Mutating an antibody against an aspartyl-tRNA synthetase

The target is an aspartyl-tRNA synthetase from Nautiliaceae, or possibly one domain of it. The site combines strands bearing hydrophobic and polar side chains with nearby loops and a largely hydrophobic C-terminal tail.

Target sequence: MNKLPLINLKKNDVFKIVDFDDSCKNLKQRLIDLGIAKNQMGQVINKSLFGPIEIDIDGRKIAIGRGMAKKIFVKKFECPLF

Starting antibody Fv: VH: QVQLVQSGAEVKKPGASVKVSCKASGYTPRFSTALWVRQAPRQGLEWMGMIYVVSGETRYAQKFKDRVTMTRDTSTSTVYMELSSLRSEDTAVYYCARVDFDPDTEVWKAYWGQGTLVTVSS VL: DIVMTQTPLSLSVTPGQPASISCRSSESLLHFNGKNLLYWYLHKPGQPPQLLIYLASNRASGVPDRFSGSGSGTDFTLKISRVEAEDVGVYYCMQSLKIPGTFGGGTKVEIK

Predicted starting complex, target first:
Amino acid sequence: MNKLPLINLKKNDVFKIVDFDDSCKNLKQRLIDLGIAKNQMGQVINKSLFGPIEIDIDGRKIAIGRGMAKKIFVKKFECPLF
Amino acid sequence: QVQLVQSGAEVKKPGASVKVSCKASGYTPRFSTALWVRQAPRQGLEWMGMIYVVSGETRYAQKFKDRVTMTRDTSTSTVYMELSSLRSEDTAVYYCARVDFDPDTEVWKAYWGQGTLVTVSS
Amino acid sequence: DIVMTQTPLSLSVTPGQPASISCRSSESLLHFNGKNLLYWYLHKPGQPPQLLIYLASNRASGVPDRFSGSGSGTDFTLKISRVEAEDVGVYYCMQSLKIPGTFGGGTKVEIK
Repeated sequence: MNKLPLINLKKNDVFKIVDFDDSCKNLKQRLIDLGIAKNQMGQVINKSLFGPIEIDIDGRKIAIGRGMAKKIFVKKFECPLF
Repeated sequence: QVQLVQSGAEVKKPGASVKVSCKASGYTPRFSTALWVRQAPRQGLEWMGMIYVVSGETRYAQKFKDRVTMTRDTSTSTVYMELSSLRSEDTAVYYCARVDFDPDTEVWKAYWGQGTLVTVSS
Repeated sequence: DIVMTQTPLSLSVTPGQPASISCRSSESLLHFNGKNLLYWYLHKPGQPPQLLIYLASNRASGVPDRFSGSGSGTDFTLKISRVEAEDVGVYYCMQSLKIPGTFGGGTKVEIK
């Protein structure tokens, strides 16, 4: 299973959350507060050069800071049409 | 099983606009891309454009870029294609297709609508 | 745009005989993930297009095994090992490597 950081995804990529970098307990609490967990499906809605990454996760739009996006690991599913 | 149902046939005059709807019914996956294709009489299939349903981002063939608008309404699982400044050459059957991600099997599945005849005549 | 050229433009086939349709693209359709982004559709009169083959060689669900796809890069082939009456229609190849997606001109298959 190829996994990569959420920060590496592009706009419109579909993904499944598979792992987290456990290096800091503050990350775990922030994930709980945002309702983010393993096996959730999402799609990247917007990704600007310097701002947070906007994702749709289980039908909810969430803004993820780039530091957090580096610590969330996903499996990417490319649409066969593009 | 997903079914795509398109709006009914339309007759238009040159210069008018047409808006074709395409509604998904049955099980409706959250992540999908919709595609619009047309076929003029005695011609092949022509790719018009696509829309990412969640983000609303569109990509159009250059030929149609100035005249086509694709939108969606996620609350009704419906995508729309509007073509403006109609000409007689736009007489065609317009098809929508959706490519939906199935999270249980982790595969993309494609579905097609029944087609919508648009006739442009003076 | 990637140009897709199909040959022949039409085929008239005796029932039970094989048919072969060629598709050539103006650019390689081989994606860096190792897959050829090439699709075959059958369009029967009065019906929407039906996906037959995806990623050059994989049969779509419910498609009979008499249909097979092959090829790589710029040259692709659809074969029907034994043509049946229900196979009549226009066959199209399509590429999805680049935007816009593009279709071949179509190959009409008829029963003689």

All structures and outcomes here are computed predictions, untested by experiment. Antibody residues are marked HC (heavy chain) or LC (light chain), and unmarked residues belong to the target. Numbering runs sequentially along each chain. Each candidate is compared with the parent sequence, the best design so far.

1. What happens with V to L at HC position 54 and W to F at HC position 108? Predicted affinity is about the same, and the parent sequence stays. Leucine keeps valine's contacts with Q43, I45 and D56. Phenylalanine still lies against E78, C79 and P80, which may explain why losing V14 and a hydrogen bond to the E78 backbone is tolerated here.

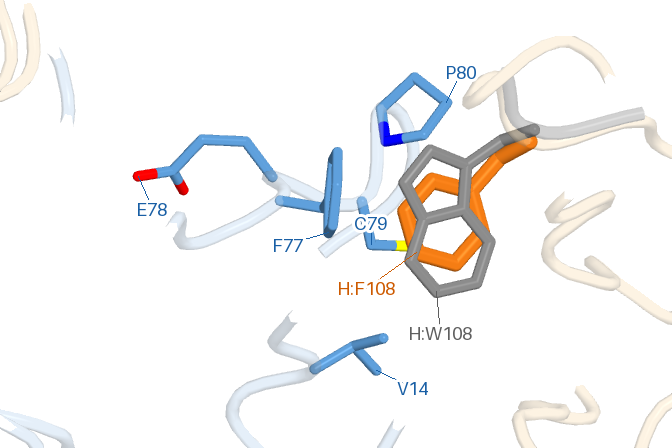
W to F at HC position 108, with the old side chain gray, the new one orange, and target V14 and F77 to P80 blue. The close-ups each come from a single predicted structure, whose polar contacts are dashed; the text follows the consensus of the predictions, so the two can differ.

2. How does F to W at HC position 101 fare? Predicted affinity is lower. The phenylalanine, in CDR-H3, rests on a hydrophobic patch of V14, M41 and F77. Tryptophan may be too bulky there, but this candidate cannot be placed reliably on the target.

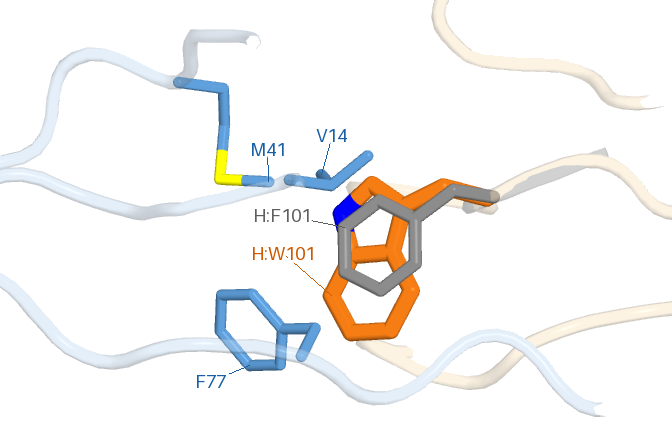
F to W at HC position 101, beside target V14, M41 and F77.

3. What does F to Y at HC position 31 do? It gives much higher predicted affinity, and this candidate becomes the parent sequence. The CDR-H1 ring keeps its contacts with V14, M41, G42 and Q43, while tyrosine adds hydrogen bonds to D56 and the backbones of D56 and D58. Its hydroxyl probably anchors an already well-seated ring. Elsewhere, HC E57 gains a salt bridge with K11, and HC V54 leaves Q43.

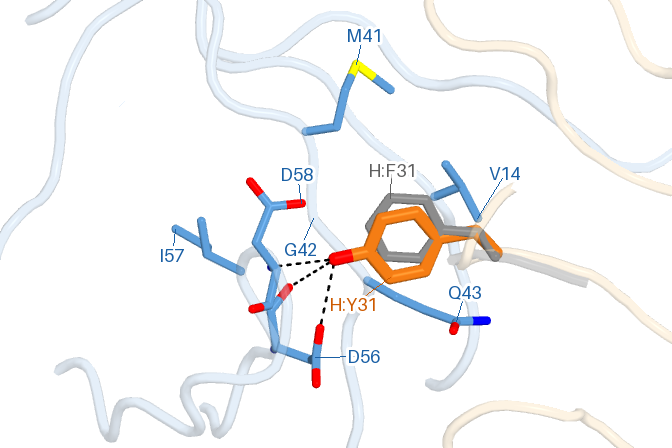
F to Y at HC position 31, among target V14, M41, Q43, D56 and D58.

4. What if T to F at HC position 33 accompanies W to F at HC position 108? Predicted affinity is much lower. The threonine only grazes C79 and L81, whereas the tryptophan spans V14 and F77 to P80. No dependable structure emerges for the pair, so crowding by the new CDR-H1 ring is only a guess.

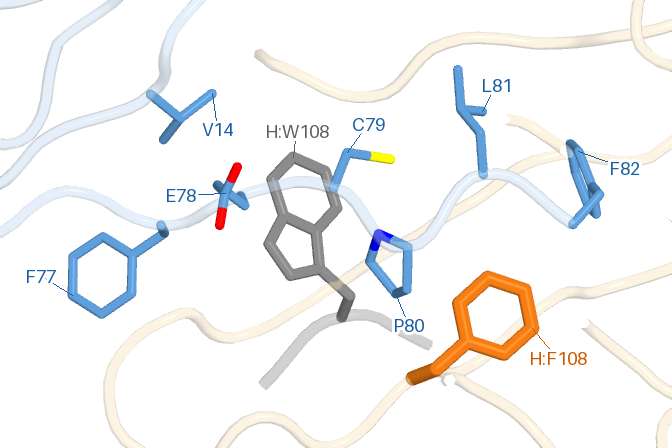
W to F at HC position 108, overlaid on the parent's pose, with target V14 and F77 to F82.

5. And W to Y at HC position 108, alone? Predicted affinity falls steeply. Tyrosine stays against F77 to P80 but loses V14, and its backbone hydrogen bond goes to F77 instead of E78. Phenylalanine also loses V14 in candidate 1, on a different parent, so an awkwardly placed hydroxyl may be part of the cost.

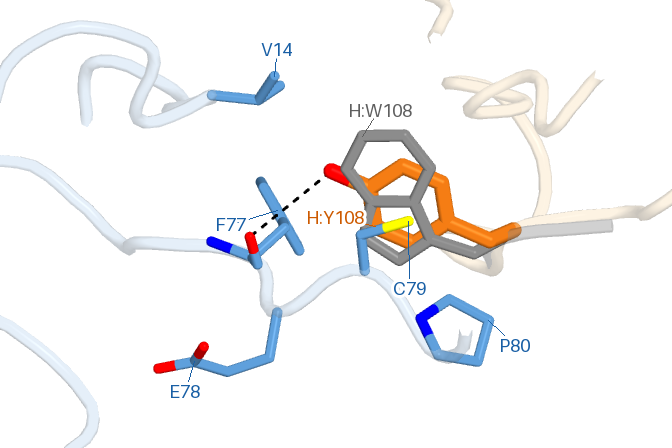
W to Y at HC position 108, near target V14 and F77 to P80.

6. What follows from Y to H at HC position 52 with Y to E at LC position 39? The pair has far lower predicted affinity. Histidine keeps touching N12 and adds a hydrogen bond to it. Glutamate trades P80 and F82 for L81, setting a charge beside the hydrophobic tail, and HC Y31 loses its hydrogen bonds. Either mutation could be responsible.

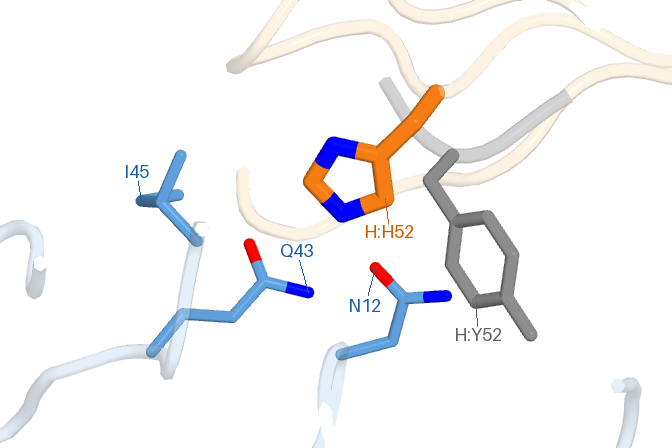
Y to H at HC position 52, with target N12, Q43 and I45.

7. Does Y to N at HC position 52 make a difference? Yes, predicted affinity is lower. Tyrosine rests against N12, while the smaller asparagine merely brushes N12 and Q43. This CDR-H2 position seems to benefit from a ring's broad surface.

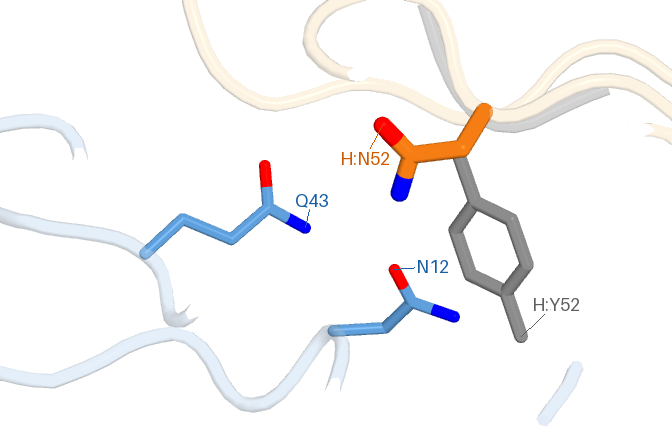
Y to N at HC position 52, beside target N12 and Q43.

8. What about E to D at HC position 57 with F to S at LC position 32? Predicted affinity is higher, and both mutations enter the parent sequence. Aspartate preserves the salt bridge with K11 and the hydrogen bond to N12, and also nestles against K11. The shorter acid may fit more snugly. LC position 32 has no lasting target contact before or after, though an indirect contribution remains possible.

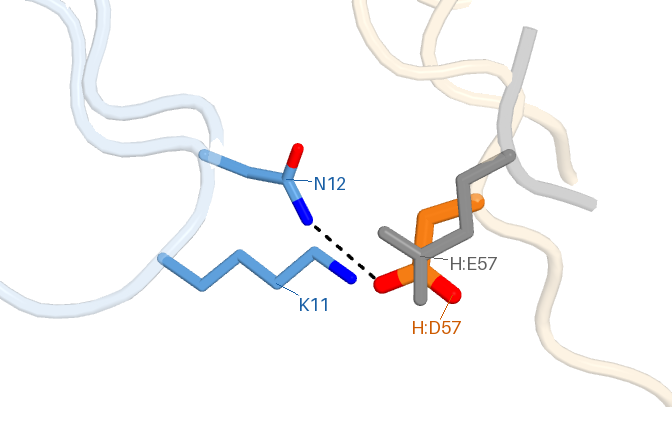
E to D at HC position 57, beside target K11 and N12.

9. How do R to Q at HC position 30 and L to M at HC position 35 fare together? They leave predicted affinity much lower. Arginine forms a salt bridge with D56 and touches D58 and G59; glutamine offers D56 only a hydrogen bond and loses G59. Methionine meets F82 as leucine does, so the missing charge is the likelier cause.

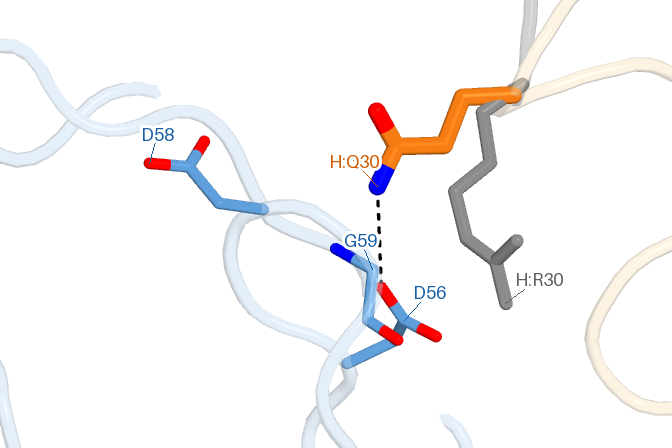
R to Q at HC position 30, with target D56, D58 and G59.

10. What comes of A to Y at LC position 60? Predicted affinity hardly moves, and the mutation is not kept. Tyrosine reaches from CDR-L2 to L81, where alanine makes no stable contact, but that addition alone appears to count for little.

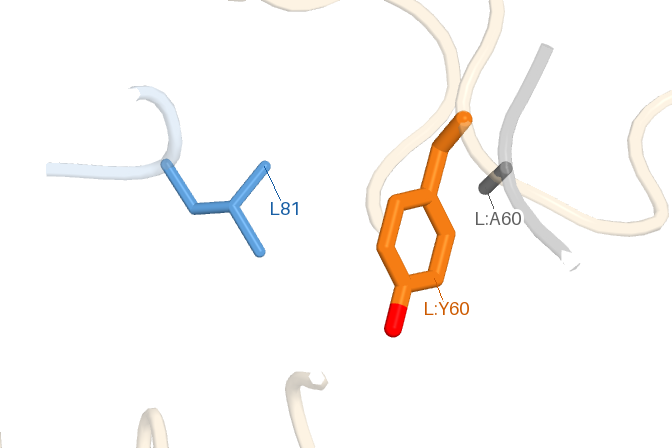
A to Y at LC position 60, near target L81.

11. What if S to E at HC position 55 joins R to K at HC position 98? Much lower predicted affinity results. Glutamate keeps I45 and gains a salt bridge with K61, but gives up serine's hydrogen bond to N12. Neither residue at HC position 98 steadily touches the target, though the swap might alter the shape of CDR-H3. A new salt bridge does not guarantee a gain.

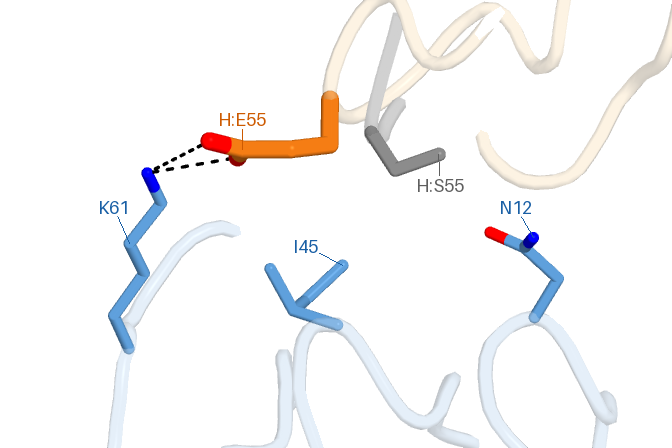
S to E at HC position 55, with target N12, I45 and K61.

12. How does A to Y at LC position 60 behave alongside G to H at LC position 101? Predicted affinity is higher, and the parent sequence takes both. Two positions without regular contacts now meet the tail, tyrosine at L81 and histidine at F82. HC W108 also reaches L81, while HC L35 leaves F82 and HC V99 leaves C79. Since tyrosine alone changes little, histidine appears to supply the gain, by itself or with the tyrosine.

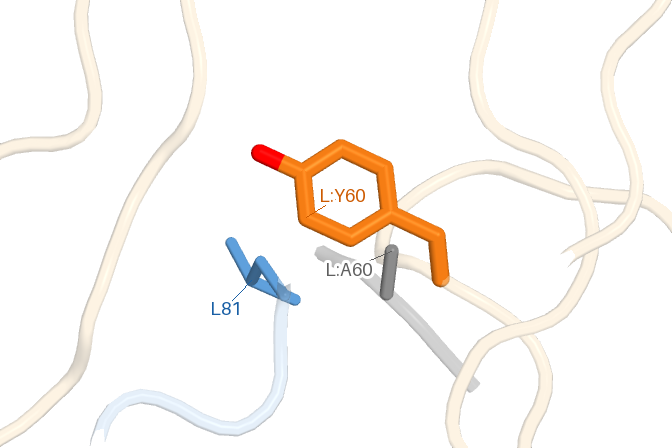
A to Y at LC position 60, beside target L81.

13. What is the effect of Y to T at HC position 31 plus E to W at HC position 106? Predicted affinity drops sharply. Threonine retains V14, M41 and Q43 but loses G42 and the hydrogen bonds to D56 and D58. Tryptophan lies against K16, M41 and F77 but cannot replace glutamate's salt bridges with K16 and K75. Both polar losses plausibly matter.

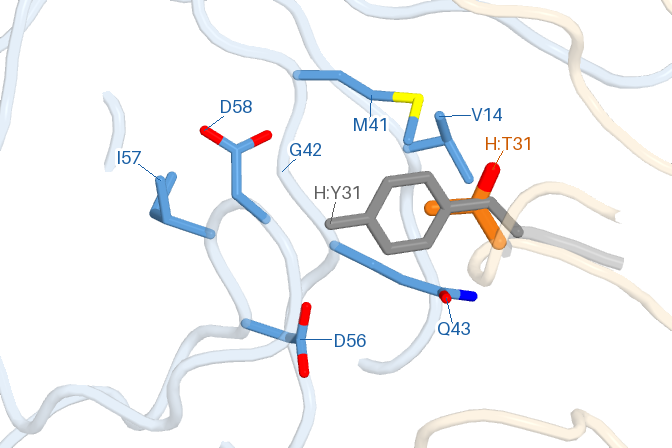
Y to T at HC position 31, among target V14, M41, Q43, D56 and D58.

14. What about Y to W at both LC positions 39 and 60? This candidate's predicted affinity is lower. LC W39 touches P80 and L81 but lacks tyrosine's hydrogen bond to the P80 backbone and its contact with F82. LC W60 and HC W108 both lose hold of L81. The larger rings seem to fit less well around the tail.

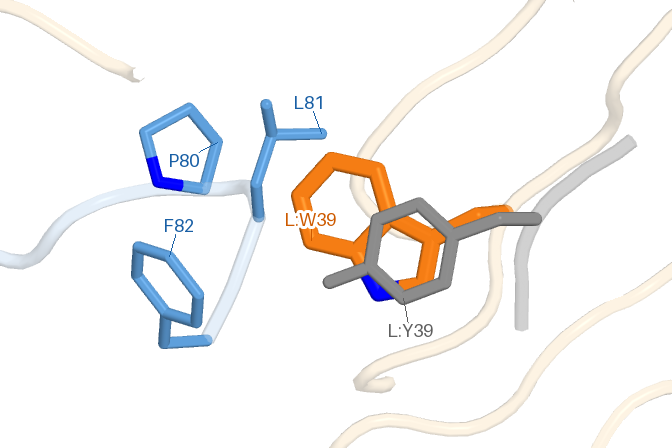
Y to W at LC position 39, with target P80, L81 and F82.

15. Does S to N at HC position 55 change anything? Predicted affinity is about level, so serine stays. Asparagine keeps the hydrogen bond to N12 and swaps packing against I45 for a bond to its backbone. Any benefit may be offset as HC R30 loses its salt bridge with D56 and HC Y31 its bond to the D56 backbone.

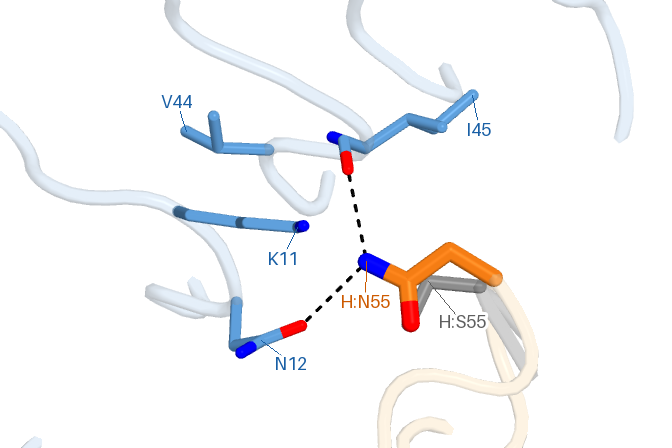
S to N at HC position 55, with target K11, N12, V44 and I45.

16. Where does L to I at LC position 55 lead? Predicted affinity is essentially unchanged, and the parent sequence stands. Both isomers touch P80, suggesting that either hydrophobic shape serves.

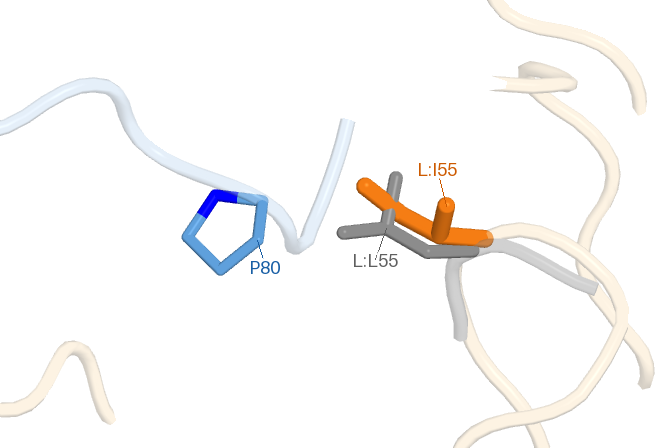
L to I at LC position 55, beside target P80.

17. What does F to Y at HC position 101 do? It makes predicted affinity much lower. The ring keeps M41 and F77 but loses V14, and HC E106 loses its salt bridges with K16 and K75. Unlike at HC position 31, the hydroxyl finds no hydrogen-bond partner on the target. Together with the tryptophan result, this suggests a snug, nonpolar site.

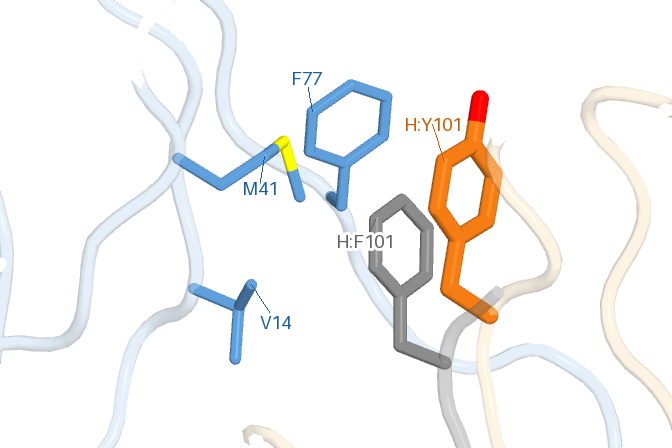
F to Y at HC position 101, with target V14, M41 and F77.

18. What happens with S to D at HC position 55 and W to L at HC position 108? Predicted affinity is far lower. Aspartate keeps I45 but loses the hydrogen bond to N12. Leucine only skims L81, giving up tryptophan's broad contact with V14 and the tail, and the antibody shifts on the target. The two effects cannot be separated.

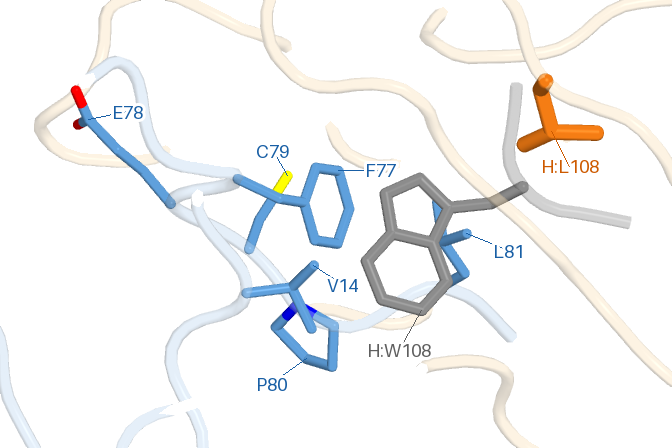
W to L at HC position 108, with target V14 and F77 to L81.

The best design overall is candidate 12, with much higher predicted affinity than the start and a confidently modelled interface. It carries HC Y31 and HC D57, along with LC S32, LC Y60 and LC H101.

Final sequence: VH: QVQLVQSGAEVKKPGASVKVSCKASGYTPRYSTALWVRQAPRQGLEWMGMIYVVSGDTRYAQKFKDRVTMTRDTSTSTVYMELSSLRSEDTAVYYCARVDFDPDTEVWKAYWGQGTLVTVSS VL: DIVMTQTPLSLSVTPGQPASISCRSSESLLHSNGKNLLYWYLHKPGQPPQLLIYLASNRYSGVPDRFSGSGSGTDFTLKISRVEAEDVGVYYCMQSLKIPHTFGGGTKVEIK

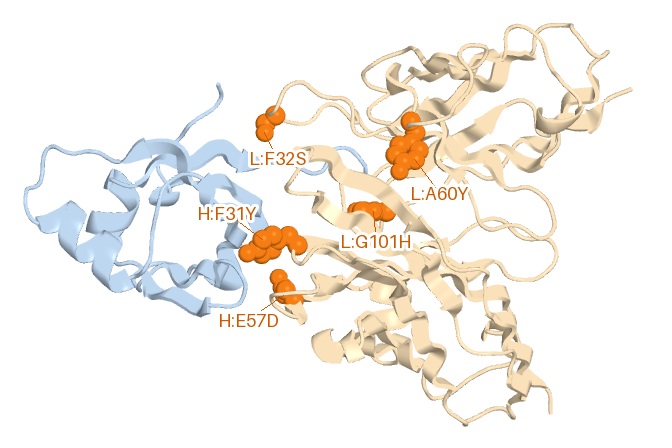
The final complex, with the target pale blue, the antibody pale orange and side chains that differ from the start as orange spheres.

The predictions favor aromatic rings matched to their surroundings: tyrosine at HC position 31 to bond with D56 and D58, phenylalanine at HC position 101 on the hydrophobic patch, and tryptophan at HC position 108 between V14 and the tail. Around these they favor complementary charges, with HC R30 facing D56, HC D57 facing K11, and HC E106 facing K16 and K75. N12 is best served by HC Y52 and a small, neutral hydrogen-bonding residue at HC position 55, while LC Y39, LC Y60 and LC H101 cover the tail.

They disfavor enlarging the ring at HC position 101, tyrosine at HC position 108 and asparagine at HC position 52. Less certainly, because the evidence comes from paired mutations, they argue against removing those complementary charges, placing acids at HC position 55 or LC position 39, and replacing the LC tyrosines at positions 39 and 60 with tryptophan.